Binder mutations against a PAS domain-containing protein, worked through step by step

The target is a PAS domain-containing protein from Rhodospirillales, with this sequence: MIPEPAPPLPHWPGLAGRRIAWARAEDMVTLPPRRVFAWWTAHAENGPPPREAFDVTQFGDIAENLYIIAATPDGFELRLAGEEYIRLFGLRRGWVWQTESTDPVIRDSAALLAFVNRAGRPLRTLGRLELIERHWIELEALVCPLAPGADGVAKFLGCTAAIPST
The starting binder, a minibinder of 75 residues, is: MEFLPTEKDFRGLNRREQIRVIVEILREFQQSGETVEEFYRFYARPFRGHPSLQKLFILFVQLQFDDDEVRFIRQ

Predicted complex (target, then binder):
């Protein structure tokens, strides 16, 4: 166990409603982030793992919680999204978090992704989804940087899951 | 003996069982030496009558392989 405290994260005002932290195995409360983070750490001996190290046959039960993001000249594009991710966030393949968006949520999401790529370490996010008639659901999300491969394009593997009520 | 799923084999399967079938197909491909496109064309036929299963299969293929390998799927 590494007792060293993690360095502080940048401030992202557009994301103030979310709790964002360096990902740690002991903090994970849902299965998809736990499984993806375990994979990431097992393959990250020489920096972020390559995209090609991911084998979906080992993760069939959580595949619909997964997404893939890649950098573009204008920001970061959602290249692939499982149906559970789409249901929870309402975003589809081709969505772009534009770096220079006037929407502070979009702009700071792009800034967070840029930071994750530069830091080479996964972030964990807790946020709330307001359901109809005052029902609330909390979401656990994980975004992991990947090695850029031959094309030099920053890439990410991530997942999200609803946190069960108790 | 069941070596290749048919459209009939998918009709009673719950989601977990559908995922298991897709995973088994992908594992068979990993042993085959075929290209990703040859693999996809071979298995797309059994799924044509089941749109939600086809969508799930496409997701798994796109998660498994690099963008360049699956470009033929994207429209």
């Amino acid at each position: 166990m590494i007792p060293e405290p993690a360095p502080p994260l940048p401030h992202w005002p557009g994301l103030a409603g979310r709790r964002i932290a360096w990902a740690r195995a002991e903090d994970m409360v849902t299965l998809p982030p736990r499984r993806v983070f375990a994979w990431w750490t097992a393959h990250a001996e020489n920096g972020p793992p390559p995209r090609e190290a991911f084998d979906v046959t080992q993760f069939g039960d959580i595949a619909e919680n997964l997404y893939i993001i890649a950098a573009t000249p204008d920001g970061f594009e959602l290249r692939l999204a499982g149906e559970e991710y789409i249901r929870l966030f309402g975003l589809r393949r081709g969505w772009v978090w534009q770096t220079e968006s006037t929407d502070p949520v979009i702009r700071d999401s792009a800034a967070l992704l840029a930071f994750v790529n530069r830091a080479g370490r996964p972030l964990r996010t807790l946020g709330r989804l307001e359901l109809i008639e005052r029902h609330w659901i909390e979401l656990e999300a994980l975004v992991c940087p990947l090695a850029p491969g031959a094309d030099g394009v920053a890439k990410f593997l991530g997942c999200t899951a609803a946190i069960p009520s108790t | 003996m069941e070596f290749l799923p048919t459209e009939k084999d998918f009709r009673g399967l719950n989601r977990r069982e559908q995922i298991r079938v897709i995973v088994e197909i992908l594992r068979e491909f990993q042993q085959s030496g075929e290209t990703v496109e040859e693999f996809y064309r071979f298995y797309a036929r059994p799924f044509r009558g089941h749109p939600s299963l086809q969508k799930l299969f496409i997701l798994f293929v796109q998660l498994q392989f690099d963008d360049d390998e699956v470009r033929f799927i994207r429209q």
Every structure and every change in binding described here is computed; none has been measured.

Step 1. Is binding lost with M1G + R74Y, made in the starting design?
Prediction: No, it is expected to be preserved, and the starting design stays as the reference. Binder residue 1, in a loop, has no steady target contact before or after. Arg74, in another loop, sits near the target's Arg79 and Arg93, which carry the same charge. Tyr74 instead hydrogen-bonds to Arg93 and packs against it, while binder Leu63 loses its packing on target Ile68. The contacts don't show why the friendlier pairing brings no gain.

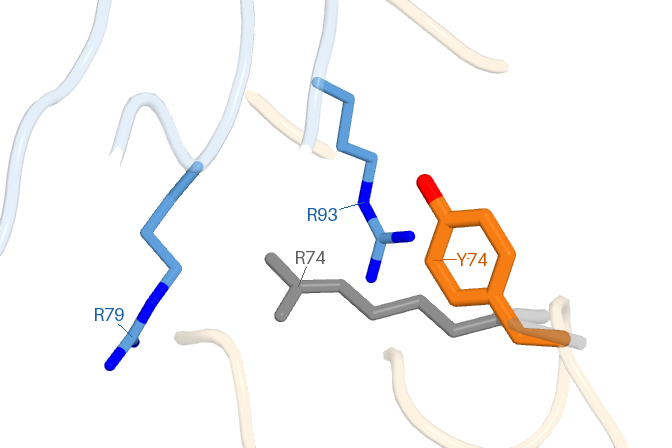
R74Y, with the old side chain in gray, the new one in orange and the target's Arg79 and Arg93 in blue. Each close-up shows one of several predicted models, with close polar atoms joined by dashes; the text goes by what most predictions agree on, which may be fewer bonds.

Step 2. So if I introduce F60L + L63F, does binding go down?
Prediction: Yes, it should drop, so the reference is kept. Both residues are in helix 3 of the binder. Phe60 packs on the target's Val56, Gly60 and Ala63; the smaller Leu60 keeps only Val56. Phe63 still makes its backbone hydrogen bond to target Arg51 and gains Tyr67, but loses Ala63. Binder Leu56 also lets go of target Glu64. Leucine's smaller size may explain the lost reach at 60, though the two mutations can't be judged separately.

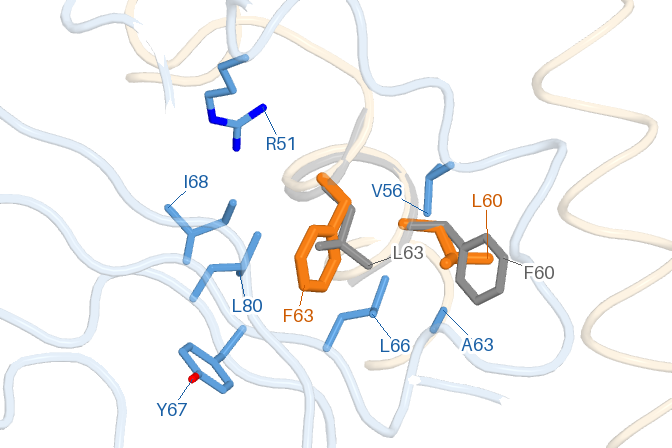
F60L and L63F beside the target's Val56, Ala63, Leu66, Tyr67 and Leu80.

Step 3. True or false: L59F + F60Y + L63E strengthens binding to the target.
Prediction: False; binding is expected to get much weaker, and the reference stands. In the reference, these helix 3 residues cover the target's Val56, Gly60, Ala63, Glu64, Leu66, Ile68, Leu80 and Gly82. The modelled complex with all three mutations is too uncertain for its contacts to be read. A likely contributor is Glu63, which puts a charge where leucine met mostly nonpolar side chains.

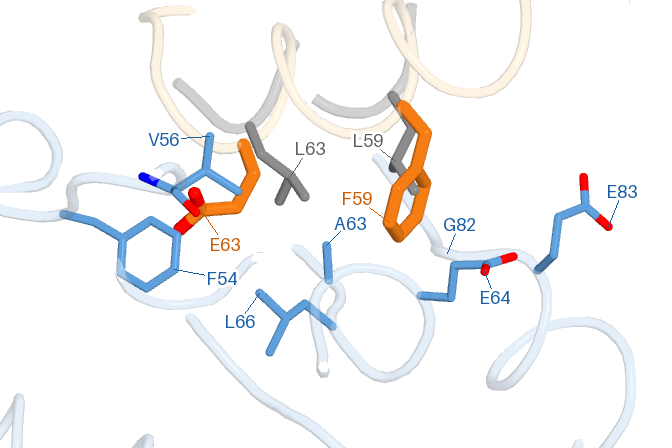
L59F and L63E laid onto the earlier design's pose, near the target's Val56, Ala63, Glu64, Leu66 and Gly82.

Step 4. Is binding lost with R15K + I19V + F60M?
Prediction: No, it is expected to be gained, and this design becomes the reference. In helix 1, Lys15 keeps the salt bridge to target Glu64 that Arg15 made, and Val19 still packs on Gly60. In helix 3, Met60 keeps Val56 and Gly60 but gives up Ala63, which binder Leu59 now covers. Binder Arg27 loses its packing on target Thr57 and its hydrogen bond to that residue's backbone. On balance the contacts don't explain the gain, and no single mutation can claim it.

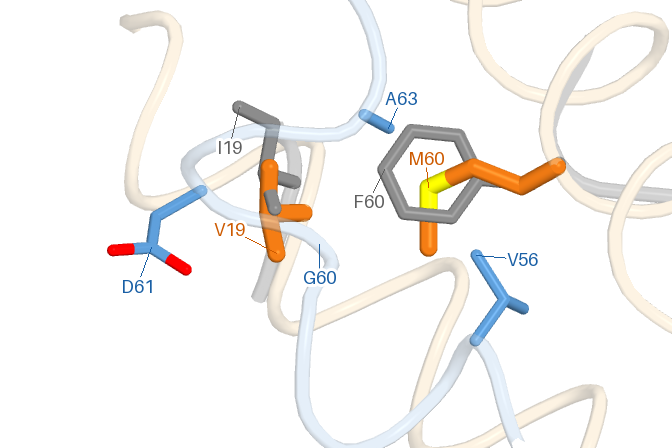
I19V and F60M near the target's Val56, Gly60, Asp61 and Ala63.

Step 5. So if I introduce M60I + L63I + Q64R, does binding go down?
Prediction: Yes, it should drop sharply, and the reference doesn't change. All three sit in helix 3. Ile60 trades target Gly60 for Ala63. Ile63 picks up Phe54 but loses Ala63 and the backbone hydrogen bond to Arg51. Arg64 still packs on Val56, but the hydrogen bonds Gln64 made to Asp55 and to the backbone of Val56 are gone. A new salt bridge from binder Asp67 to target Arg51 doesn't make up for this. The lost hydrogen bonds probably matter, but the blame can't be divided.

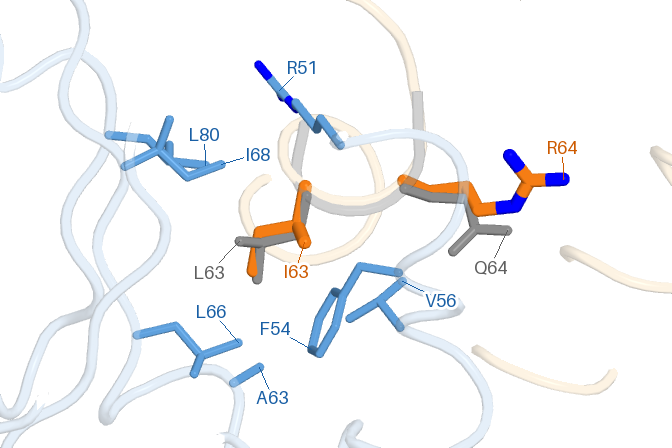
L63I and Q64R near the target's Arg51, Phe54, Asp55's neighbor Val56, Leu66 and Leu80.

Step 6. True or false: K15E + L59P strengthens binding to the target.
Prediction: False; binding is expected to get much weaker, so the reference remains. Lys15, in helix 1, pairs with target Glu64. Leu59, in helix 3, packs on the target's Ala63, Glu64, Leu80 and Gly82. With both mutations, the model gives no dependable contacts. Proline inside a helix probably disturbs it, though setting Glu15 against a like-charged glutamate may share the blame.

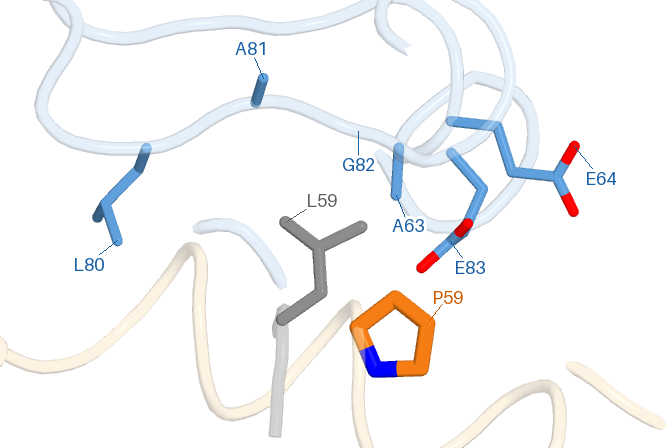
L59P near the target's Ala63, Glu64, Leu80 and Gly82.

Step 7. Is binding lost with Q64R + R74Q?
Prediction: Yes, binding is expected to decline, and the reference is retained. In helix 3, Arg64 forms a salt bridge with target Asp55 and packs on Val56, but gives up Gln64's hydrogen bonds to Asp55 and to the backbone of Val56. In the loop, Gln74 packs on target Arg93 as Arg74 did, without the like charge. The new salt bridge perhaps doesn't repay the lost hydrogen bonds, although R74Q may contribute too.

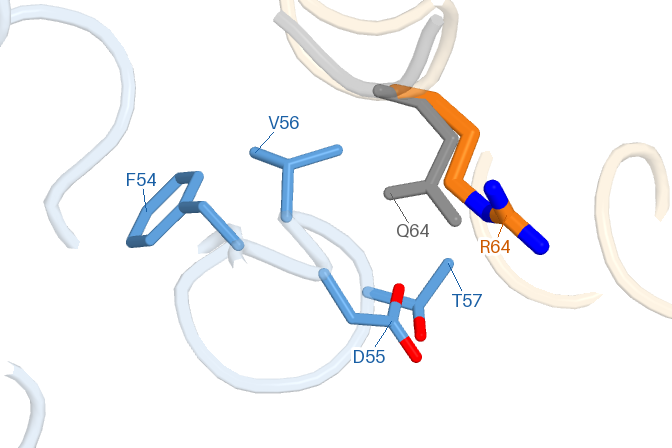
Q64R near the target's Phe54, Asp55, Val56 and Thr57.

Step 8. So if I introduce G49P + Q62R, does binding go down?
Prediction: No, it should go up, and this design is the new reference. Residue 49, in a binder loop, has no steady target contact either way. In helix 3, Arg62 keeps the backbone hydrogen bond to target Arg51 and the packing on Leu80, but now lies near like-charged Arg93. Binder Arg27 packs on target Thr57 again. These small changes don't clearly account for the gain, and the two mutations aren't tested apart.

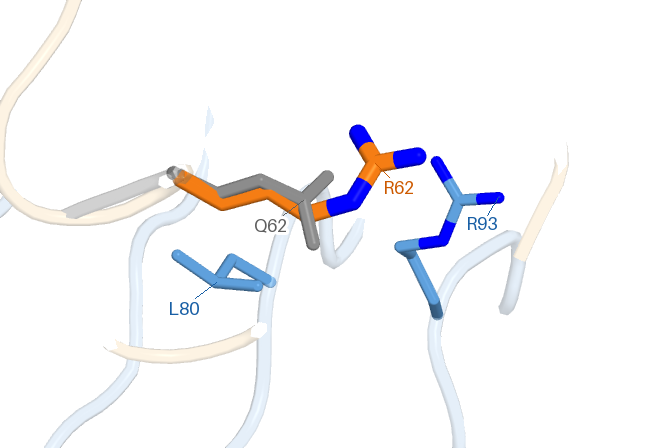
Q62R near the target's Leu80 and Arg93.

Step 9. True or false: L59Q + R62L + Q64H strengthens binding to the target.
Prediction: False; binding is expected to get much weaker, and the reference holds. In helix 3, Gln59 keeps target Gly82 and meets Glu83, but loses Ala63, Glu64 and Leu80. Leu62 keeps both its contacts, to Arg51 and Leu80. His64 keeps only the packing on Val56, without Gln64's hydrogen bonds. Elsewhere, binder Arg27 leaves Thr57, Leu56 leaves Glu64, and Lys55 loses its salt bridge to Glu83; a backbone hydrogen bond from Ile73 to Arg93 is the one addition. Polar Gln59 is probably a poor substitute for leucine beside Ala63 and Leu80.

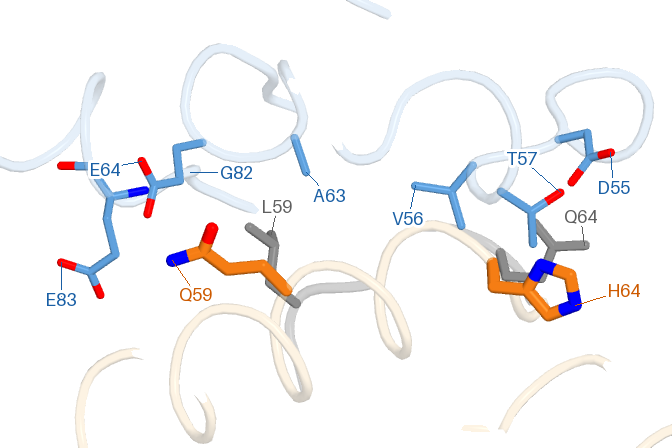
L59Q and Q64H near the target's Asp55, Val56, Ala63, Glu64 and Glu83.

Step 10. Is binding lost with V23Q + M60W + L63Y?
Prediction: Yes, binding is expected to decline steeply, leaving the reference as it is. Val23, in helix 1, packs on target Thr57. In helix 3, Met60 covers Val56, Gly60 and Ala63, and Leu63 reaches Val56, Ala63, Leu66 and Leu80. The mutant complex can't be modelled with confidence, so its contacts are unknown. Tryptophan and tyrosine may simply be too large for the space that methionine and leucine fill.

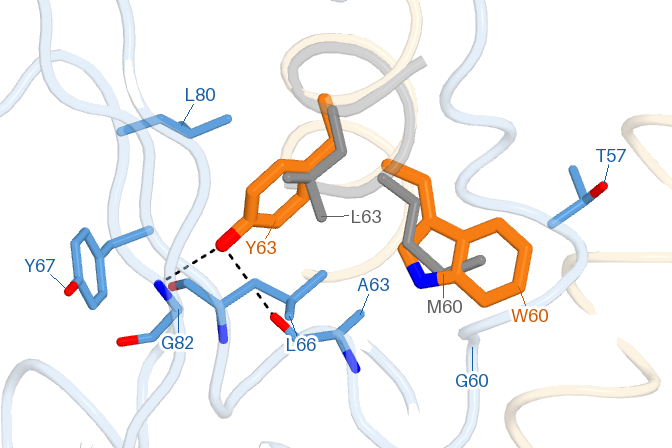
M60W and L63Y near the target's Gly60, Ala63, Leu66, Tyr67 and Leu80.

Step 11. So if I introduce K55Y + L63V + D66N, does binding go down?
Prediction: Yes, it should drop a long way, and the reference is unchanged. Lys55, in helix 3, makes a salt bridge with target Glu83. Leu63 has the contacts just described, and loop residue Asp66 lies against like-charged Glu52. Again the mutant's pose is too uncertain to read. Tyr55 can't replace the positive charge facing Glu83, which may be part of the cost.

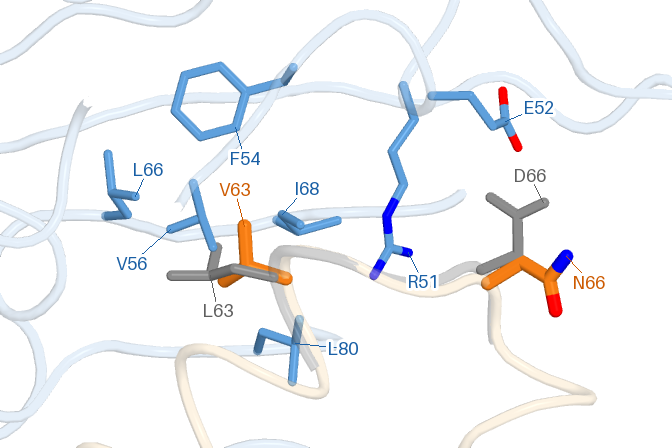
L63V and D66N near the target's Arg51, Glu52, Val56, Leu66 and Leu80.

Step 12. True or false: Q30R + Q75E strengthens binding to the target.
Prediction: False; binding is expected to be essentially unchanged, and the reference stays put. In helix 1, Gln30 only grazes target Asp55, whereas Arg30 forms a salt bridge with it. Loop residue Glu75 keeps the backbone hydrogen bond to Arg93. Meanwhile, binder Gln64 swaps its hydrogen bond to Asp55 for one to the backbone of Phe54, Arg27 loses Thr57, and Met60 loses Ala63. The new charge pair is perhaps offset by these losses.

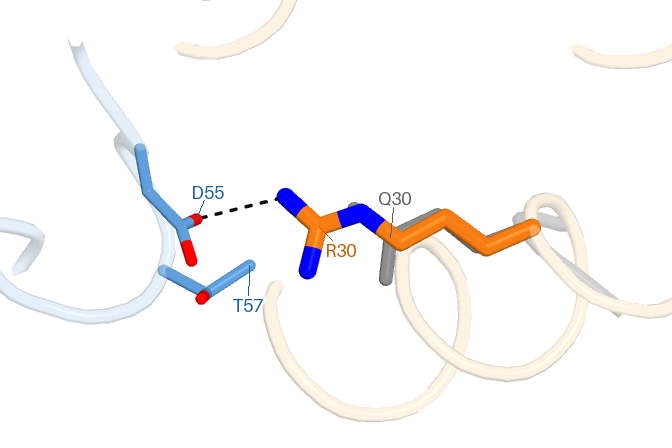
Q30R, made together with Q75E, near the target's Asp55 and Thr57.

Step 13. Is binding lost with Q30R + K55R?
Prediction: No, it is expected to be preserved, with no change of reference. Arg30 again pairs with target Asp55, and the same shifts follow at binder residues 27, 60 and 64. In helix 3, Arg55 keeps the salt bridge to Glu83 but not the packing on it. Lysine and arginine are both positively charged, which probably explains why this exchange is tolerated.

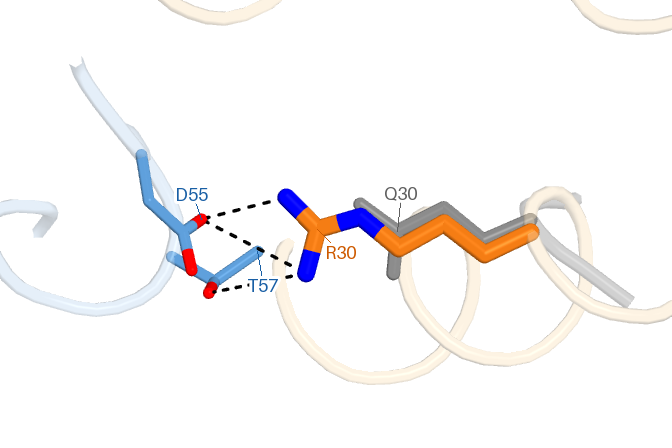
Q30R, made together with K55R, near the target's Asp55 and Thr57.

Step 14. So if I introduce R27F + F65H + Q75P, does binding go down?
Prediction: Yes, it should drop heavily, so the reference carries on. Arg27, in helix 1, packs on target Thr57. The loop residues Phe65 and Gln75 use their backbones to hydrogen-bond to the target's Arg51 and Arg93. No reliable contacts can be read for the mutant, and nothing here shows which mutation does the damage.

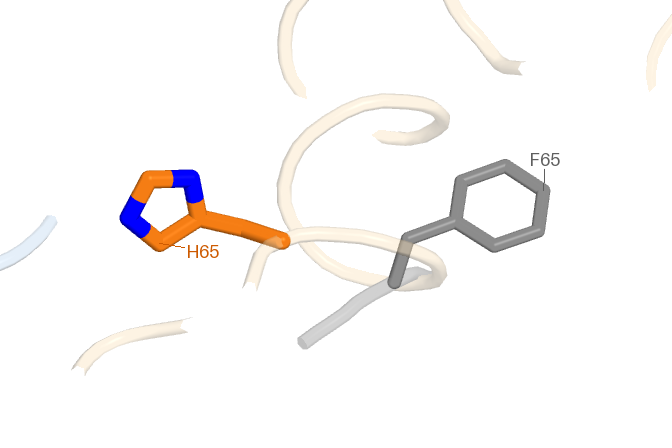
F65H laid onto the earlier design's pose, with no target residue close enough to be drawn.

Step 15. True or false: T6E + V23I strengthens binding to the target.
Prediction: False; binding is expected to be essentially unchanged, and the reference persists. Residue 6, in a loop, touches nothing steadily before or after. In helix 1, Ile23 packs on target Thr57 just as Val23 does. The two side chains are both nonpolar and close in size, which probably explains the even result.

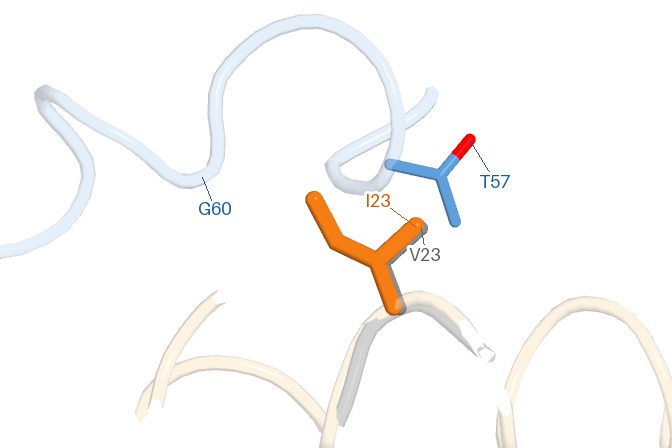
V23I near the target's Thr57 and Gly60.

Step 16. Is binding lost with M60I + L63M + D66R?
Prediction: Yes, binding is expected to decline markedly, and the reference is not replaced. In helix 3, Ile60 loses target Gly60 and only brushes Val56 and Ala63. Met63 keeps the backbone hydrogen bond to Arg51 and most of its packing, but not Ala63. In the loop, Arg66 still packs on Glu52, now with an opposite charge. The thinner contact at 60 is a plausible cause, though not an isolated one.

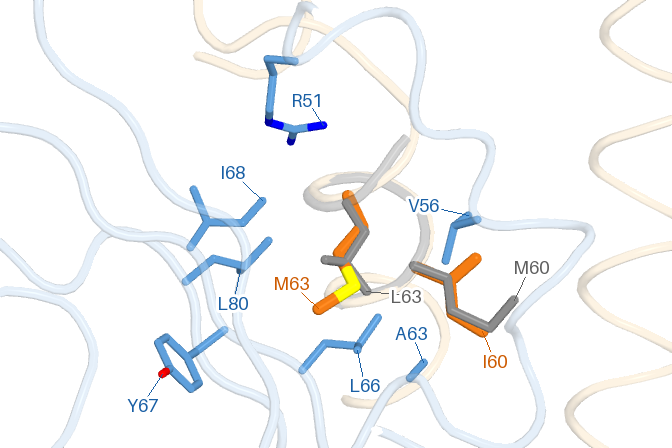
M60I and L63M near the target's Arg51, Val56, Ala63, Leu66 and Leu80.

The best design overall is the one from Step 8, which carries R15K + I19V + G49P + F60M + Q62R and is predicted to bind far better than the start: MEFLPTEKDFRGLNKREQVRVIVEILREFQQSGETVEEFYRFYARPFRPHPSLQKLFILMVRLQFDDDEVRFIRQ

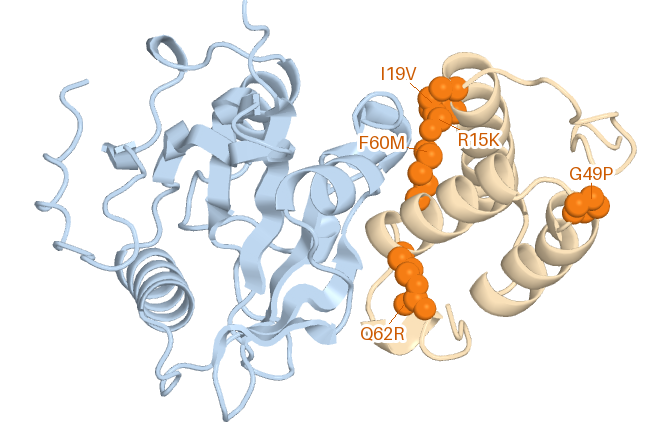
The whole final complex, with the target in pale blue, the binder in pale orange and the side chains that differ from the start as orange spheres.

What does this target want from a binder? The predictions favor a nonpolar center on helix 3. Leucine at 63 faces the target's Val56, Ala63, Leu66 and Leu80, and every design that replaces it, whether with a larger, smaller, polar or charged residue, fares worse. Leucine at 59 follows the same pattern. At 60, methionine appears in the better designs, while leucine, isoleucine, tyrosine and tryptophan appear only in weaker ones. These mutations always came in company, so the lessons are likely rather than proven.

Around that center, the predictions favor positive charge at 15 and 55, facing the target's Glu64 and Glu83; lysine and arginine both serve. Glutamine at 64 suits Asp55 and the backbone of Val56, and neither arginine nor histidine does as well in the sets tried. On helix 1, a small nonpolar residue at 23, valine or isoleucine, suits Thr57. Arginine at 62 belongs to the best design despite lying near Arg93, and arginine at 30 gains a salt bridge but no predicted benefit.

The things to avoid, as far as these predictions go, are charge or extra bulk at 63, a polar residue or proline at 59, and negative charge at 15.